# Substitutions in a minibinder against a RelE/ParE family toxin

The target was a type II toxin-antitoxin system RelE/ParE family toxin from Alphaproteobacteria.

Target sequence: MRLRYRAQALADIDAIQQYLDERSPSGAHSVVRAIYASIQLIAEHPLSYQRTDDPEIRVHAVRRYRYRIFYSVTGDTVEIVHVRHTARRPWAGEQTGGGTA

Starting binder sequence: GITFKELLARISSKHARKALRILRVALNIVEEFKDLPEPLPVTFELPDAMNPGDYEEVEVNIPGPKAAAEKLIKAFEERHGIELSEEDIEAMQ

This is the structural model for those sequences.
Amino acid sequence: MRLRYRAQALADIDAIQQYLDERSPSGAHSVVRAIYASIQLIAEHPLSYQRTDDPEIRVHAVRRYRYRIFYSVTGDTVEIVHVRHTARRPWAGEQTGGGTA
Amino acid sequence: GITFKELLARISSKHARKALRILRVALNIVEEFKDLPEPLPVTFELPDAMNPGDYEEVEVNIPGPKAAAEKLIKAFEERHGIELSEEDIEAMQ
């Protein structure tokens, strides 16, 4: 199994860190660590989370924080595509413990 | 030591500053994954030094986070013509 970070995913994480550092440096550390812990879960269980409307893209919801990690699986490679902040709560009926689409 | 903001201020190029921020993200990923029970090849799409908007791939292996960090730092230094001291590297943590 291999892991790949798309340039946009790295830029997304950088933007999140900059935004949070300006507001709460200790909170930024906690959120960034939660994002990385979620990516580790994705790497360990790449097929466990729901697909998006794009059938090649899956999504994992970061616990405790309003972030979602978008990724694809091709052969033995997990590619981290985007990390995005959710401005709104997920649609009613979505599970909070796992990624949904 | 110096802060990451102070380190960024020493770099005049906007593109190089963005690349340094991305390097910090990559280095933090390597450190966070240092305790994985099995080897994990990780590829980063890092900013290209010559062509803004283009990317260059760097693959590192975890475990071995020190060797992985050294490879990422060397790649940045060679591509952007910037030397990072140990104090500078600590500012990225």

All structures and binding effects were computed, and only experiments could confirm them.

## 1. Positions 28 and 32

The first mutant changed the binder from N to H at position 28 and E to D at position 32. N28 had grazed target Q17 and Y36, while E32 had touched target Y36 and formed a salt bridge with target R33. Predicted affinity was essentially unchanged, so the starting design remained the incumbent. Both new residues lay against target Y36, and the added packing perhaps offset the lost salt bridge.

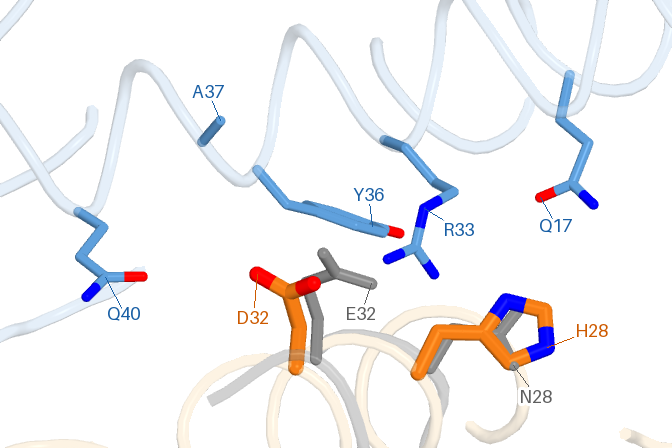
Binder N to H at position 28 and E to D at position 32 (old gray, new orange), near target Q17, R33 and Y36 (blue). The close-ups each come from a single predicted structure, whose polar contacts are dashed; a bond that most other predictions lack is treated as absent in the text.

## 2. Positions 33 and 36

The substitutions were F to S at position 33 and L to Q at position 36. Helical F33 had contacted target L3, I39 and Q40, the last also touched by binder loop residue L36. This mutant ranked higher and became the incumbent. S33 made no stable contact, Q36 hydrogen-bonded to target Q40, and binder E32 gained packing against target R33. Relieved crowding or better polar pairing could have been responsible.

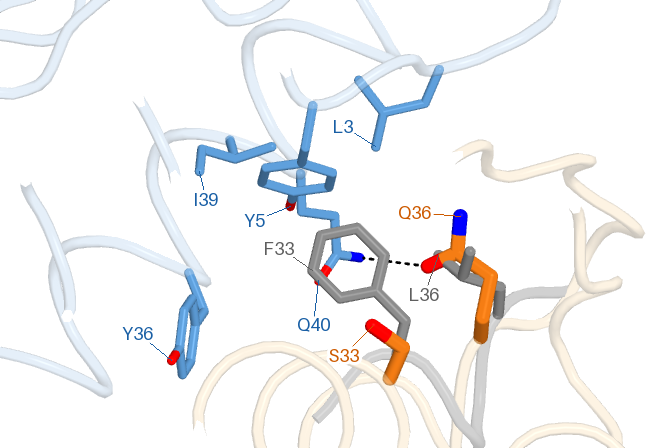
F to S at position 33 and L to Q at position 36, near target L3, I39 and Q40.

## 3. Positions 43 and 44

The binder's first strand received T to Y at position 43 and F to I at position 44. T43 had touched target R4 and formed backbone hydrogen bonds with target L3 and Y5; F44 had rested against target Y5 and L10. Predicted affinity decreased sharply. Y43 kept the backbone bonds and reached target R2, which lost its salt bridge to binder E59. I44 scarcely reached its neighbours, suggesting that lost hydrophobic packing contributed.

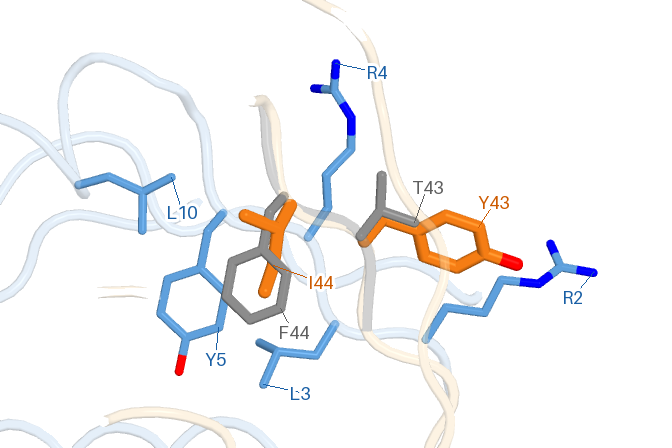
T to Y at position 43 and F to I at position 44, beside target R2, R4, Y5 and L10.

## 4. Positions 40 and 49

This mutant combined L to Q at position 40 with A to P at position 49. Strand residue L40 had covered target M1, R2 and L3; loop residue A49 had no lasting contact. The pair was expected to hurt. Q40 hydrogen-bonded to the target M1 backbone but packed only against target L3, probably a poor exchange. P49 stayed unengaged, although it might have strained its loop.

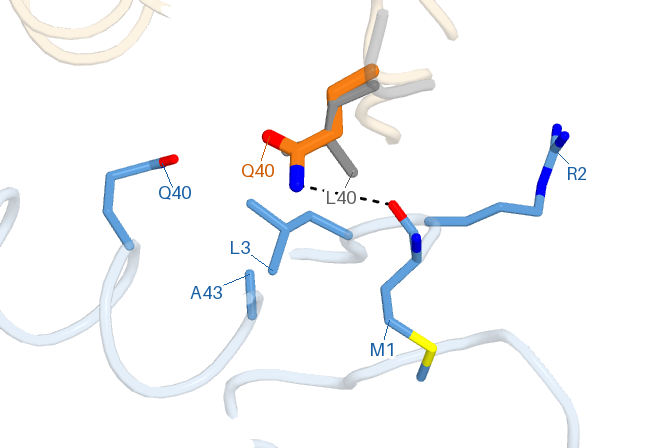
L to Q at position 40, with target M1, R2 and L3.

## 5. Positions 29 and 59

Next came I to M at position 29 and E to W at position 59. Helical I29 had leaned on target Y5 and Y36, and second-strand E59 had paired with the charge of target R2. The mutant ranked far lower. M29 additionally reached target L10, but W59 merely brushed target R4 and the binder shifted. Either the missing salt bridge or the displacement could explain the decline.

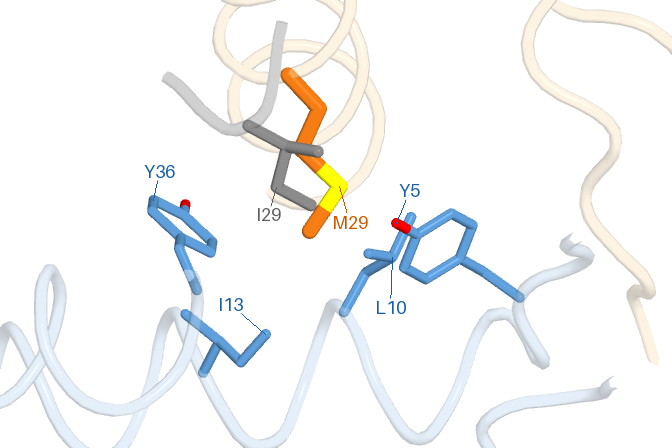
I to M at position 29, among target Y5, L10 and Y36.

## 6. Positions 41 and 45

The first strand took P to S at position 41 and E to Y at position 45. P41 had touched target R2 and bonded to the target L3 backbone. E45 had lain along target residues 4 to 7, forming a salt bridge with R4 and hydrogen bonds to the Y5 and A7 backbones. A large decrease in predicted affinity followed. Strand pairing survived, but S41 lost the packing, and Y45 exchanged the salt bridge for a hydrogen bond and lost the bond to target A7. Backbone pairing alone seemed insufficient.

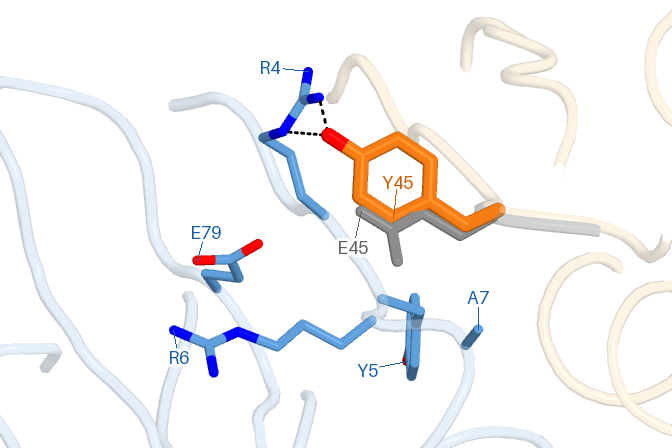
E to Y at position 45, alongside target R4, R6 and A7.

## 7. Positions 28 and 43

N to M at position 28 accompanied T to V at position 43. In the incumbent, N28 contacted target Y36, and T43 lay against target R4. The ranking hardly moved, and neither substitution was kept. M28 turned to target H29 and V32, while V43 preserved threonine's packing and backbone bonds, suggesting that the hydroxyl was dispensable.

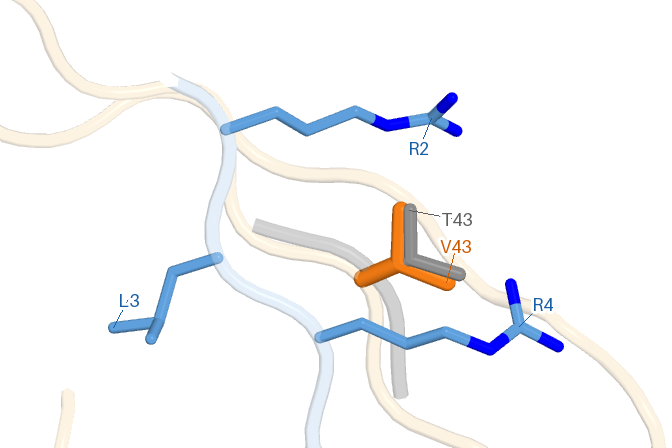
T to V at position 43, opposite target R2, L3 and R4.

## 8. Positions 32 and 40

This mutant carried E to D at position 32 and L to M at position 40. E32 had engaged target R33 and Y36, and L40 target M1, R2 and L3. Predicted affinity increased, making this the new incumbent. D32 held the salt bridge to target R33, and M40 added target A43 to leucine's contacts. Methionine's flexible reach plausibly helped, although neither substitution was tested alone.

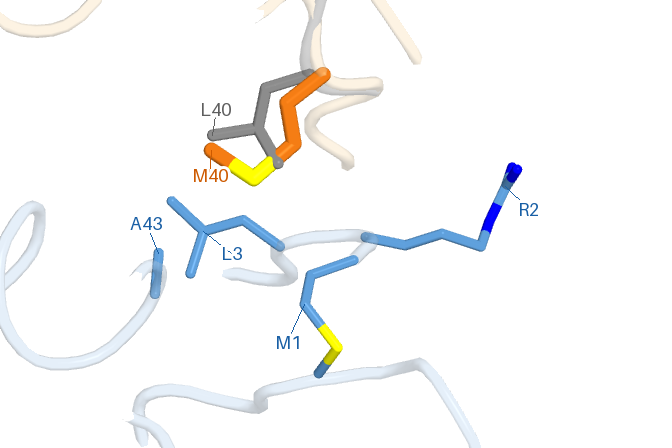
L to M at position 40, with target M1, R2, L3 and A43.

## 9. Positions 33 and 42

The substitutions were S to F at position 33 and V to T at position 42. S33 had no stable partner, whereas strand residue V42 sat against target L3 and Y5. Together they were expected to hurt considerably. F33 met target Y36, I39 and Q40, and T42 kept valine's neighbours. Restored bulk or a hydroxyl in hydrophobic surroundings may have been costly.

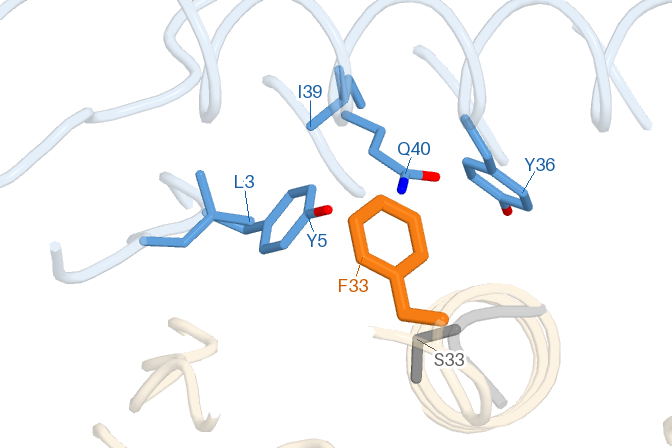
S to F at position 33, near target Y36, I39 and Q40.

## 10. Positions 18 and 33

K to R at position 18 was paired with S to F at position 33. Helical K18 had skimmed target A11 and D14, and S33 was unengaged. This design ranked much lower. R18 only grazed target A11, F33 contacted target L3 and Q40, and binder M40 lost target R2. Phenylalanine may have disturbed the neighbouring strand's fit.

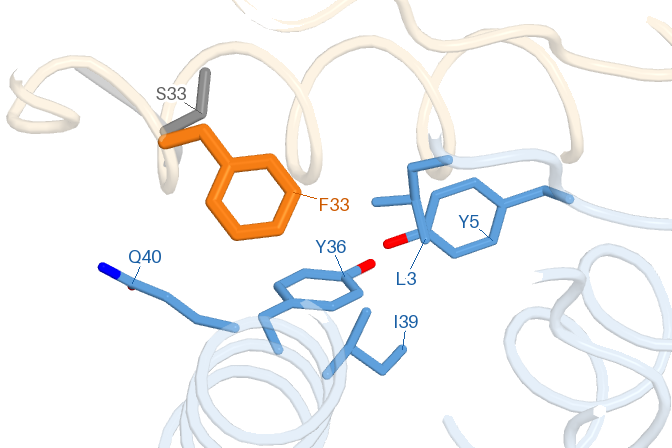
S to F at position 33, beside target L3 and Q40.

## 11. Positions 33 and 49

Two residues without stable target contacts changed: S to F at position 33 and A to P at position 49. Predicted affinity decreased steeply. P49 remained unengaged, F33 touched target L3 and Q40, and binder M40 lost target R2 and A43. Three large declines with different accompanying substitutions implicated phenylalanine, despite its added contacts.

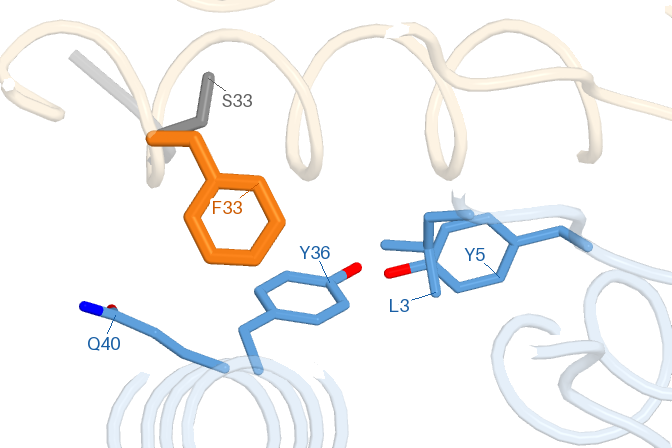
S to F at position 33, with target L3, Y5, Y36 and Q40.

## 12. Positions 42 and 67

Here V to T at position 42 joined A to E at position 67. V42 had contacted target L3 and Y5; A67, in the third helix, had no steady partner. The mutant ranked lower. Contacts were unchanged and offered no explanation, although burying threonine's hydroxyl could have carried a penalty.

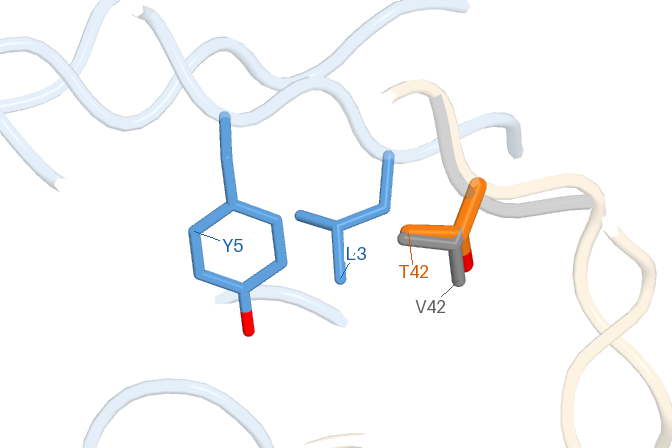
V to T at position 42, against target L3 and Y5.

## 13. Positions 42 and 44

The strand received V to R at position 42 and F to Y at position 44, where the old residues together covered target L3, Y5 and L10. The combination was expected to hurt severely. No reliable binding arrangement emerged, leaving the new contacts unknown. A long, charged arginine was plausibly incompatible with this hydrophobic patch, but tyrosine could also have contributed.

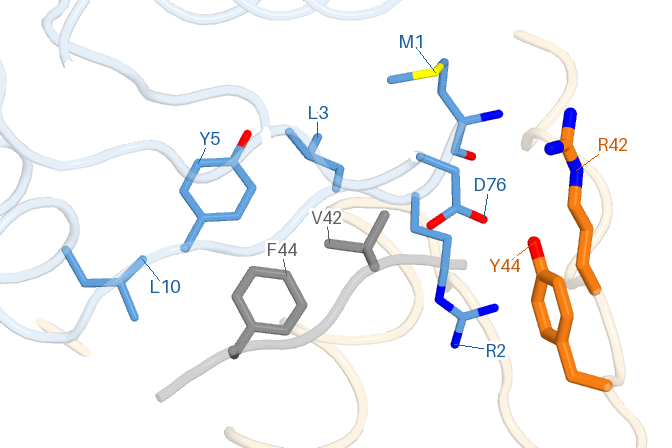
V to R at position 42 and F to Y at position 44, superimposed on the incumbent's pose near target L3, Y5 and L10.

## 14. Positions 44 and 45

F to I at position 44 came with E to A at position 45. F44 had contacted target Y5 and L10, and E45 target R4 through A7. Predicted affinity decreased. I44 retained only target Y5, and A45 only target A7. The smaller side chains probably sacrificed useful packing along with the salt bridge to target R4.

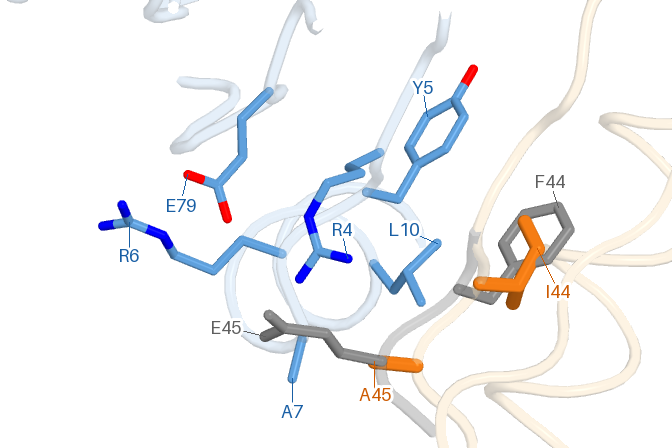
F to I at position 44 and E to A at position 45, near target R4, Y5, A7 and L10.

## 15. Positions 2 and 24

This mutant introduced I to E at position 2 and R to Q at position 24. Loop residue I2 had no persistent target contact, and helical R24 just reached target Q17. It ranked far below the incumbent. Q24 hydrogen-bonded to target Q17 and E2 stayed unengaged, so the contacts did not explain the result. Effects on the binder's fold or net charge were possible.

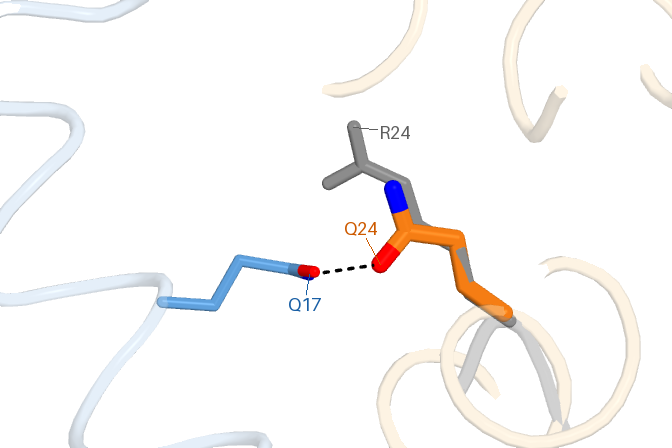
R to Q at position 24, beside target Q17.

## 16. Positions 32 and 59

The substitutions were D to W at position 32 and E to Y at position 59, whose acids had formed salt bridges with target R33 and R2, respectively. Modelled affinity decreased. W32 spread across target R33, Y36, A37 and Q40, while Y59 hardly reached target R2. Broader packing apparently did not repay the loss of both charge pairs.

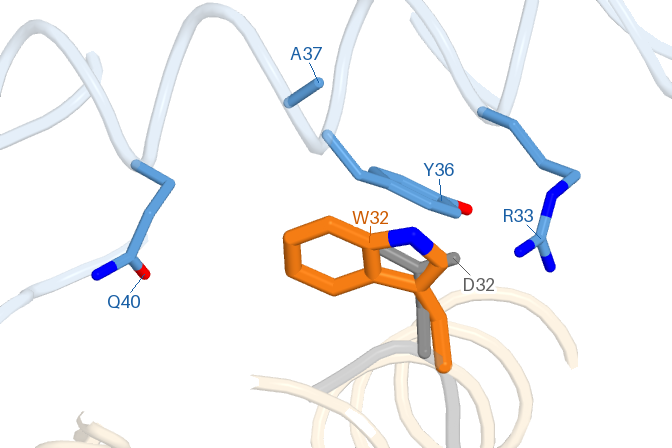
D to W at position 32, with target R33, Y36, A37 and Q40.

## 17. Positions 18 and 25

The second helix took K to H at position 18 and V to M at position 25. K18 had lightly touched target A11 and D14, and V25 had nestled against target I13 and D14. The pair was expected to hurt. H18 had no stable contact, while M25 kept valine's partners. The cause was unclear, though methionine may have fitted less neatly.

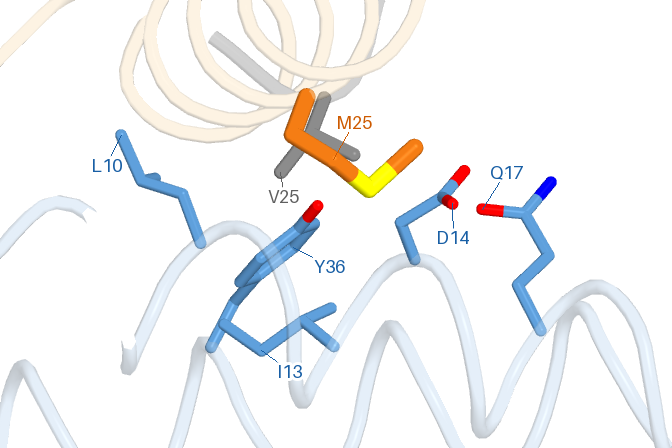
V to M at position 25, near target I13 and D14.

## 18. Positions 32 and 42

D to H at position 32 accompanied V to F at position 42. D32 had engaged target R33 and Y36, and V42 target L3 and Y5. A lower ranking resulted. H32 kept its neighbours without the salt bridge, F42 contacted only target L3, and binder M40 lost target R2 and L3. Lost charge pairing and crowding along the strand were both plausible causes.

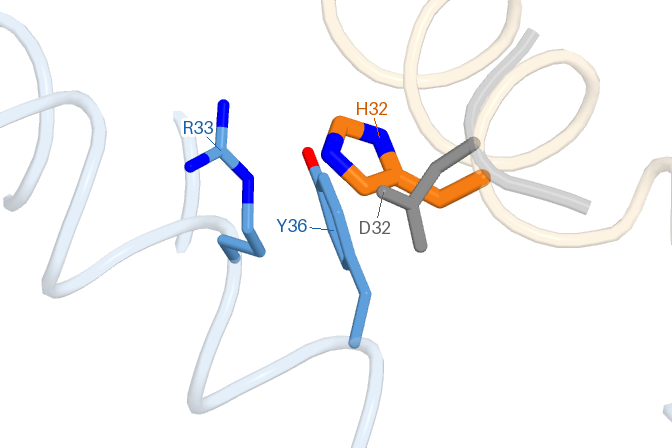
D to H at position 32, beside target R33 and Y36.

## 19. Positions 43 and 44

This mutant combined T to I at position 43 with F to L at position 44. Their side chains had rested on target R4 and on target Y5 and L10, respectively. Predicted affinity decreased greatly. Both replacements kept those partners, but target R2 lost its contacts with binder M40 and E59, suggesting a subtly altered fit.

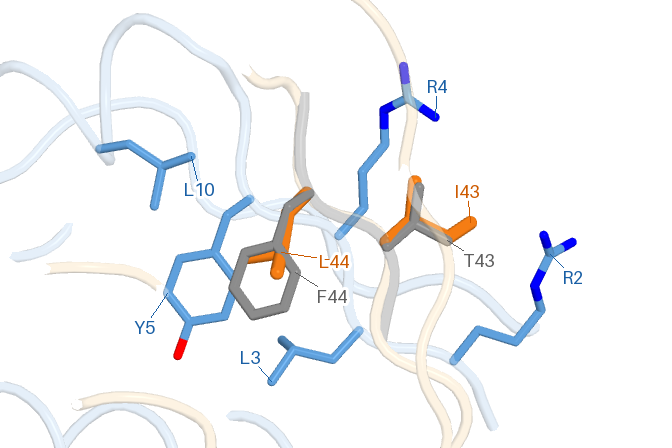
T to I at position 43 and F to L at position 44, near target R2, R4, Y5 and L10.

## Final design and target preferences

Mutant 8 was the best overall, carrying D32, S33, Q36 and M40. It ranked far higher than the starting design, and its interface was predicted with confidence.

Final binder sequence: GITFKELLARISSKHARKALRILRVALNIVEDSKDQPEPMPVTFELPDAMNPGDYEEVEVNIPGPKAAAEKLIKAFEERHGIELSEEDIEAMQ

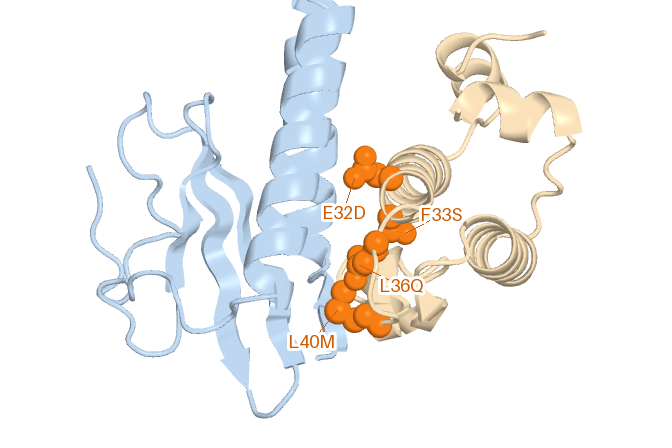
The final complex, with the target pale blue, the binder pale orange and side chains differing from the start as orange spheres.

The predictions favored a binder strand whose backbone paired with target L3 and Y5 through positions 41, 43 and 45. Its preferred side chains were flexible, hydrophobic M40, compact V42, threonine or valine at 43, and aromatic F44. Acids at binder positions 45 and 57 met target R4, while those at 59 and 32 met target R2 and R33. On the binder helix, I22, V25 and I29 supplied hydrophobic packing and R21 paired with target D14. Small S33 with polar Q36 suited the region around target Q40.

Because substitutions came in pairs, individual effects remained inferences. The predictions argued most consistently against phenylalanine at 33, polar or bulky residues at 42, replacing F44, and trading the acids at 32, 45 or 59 for uncharged side chains.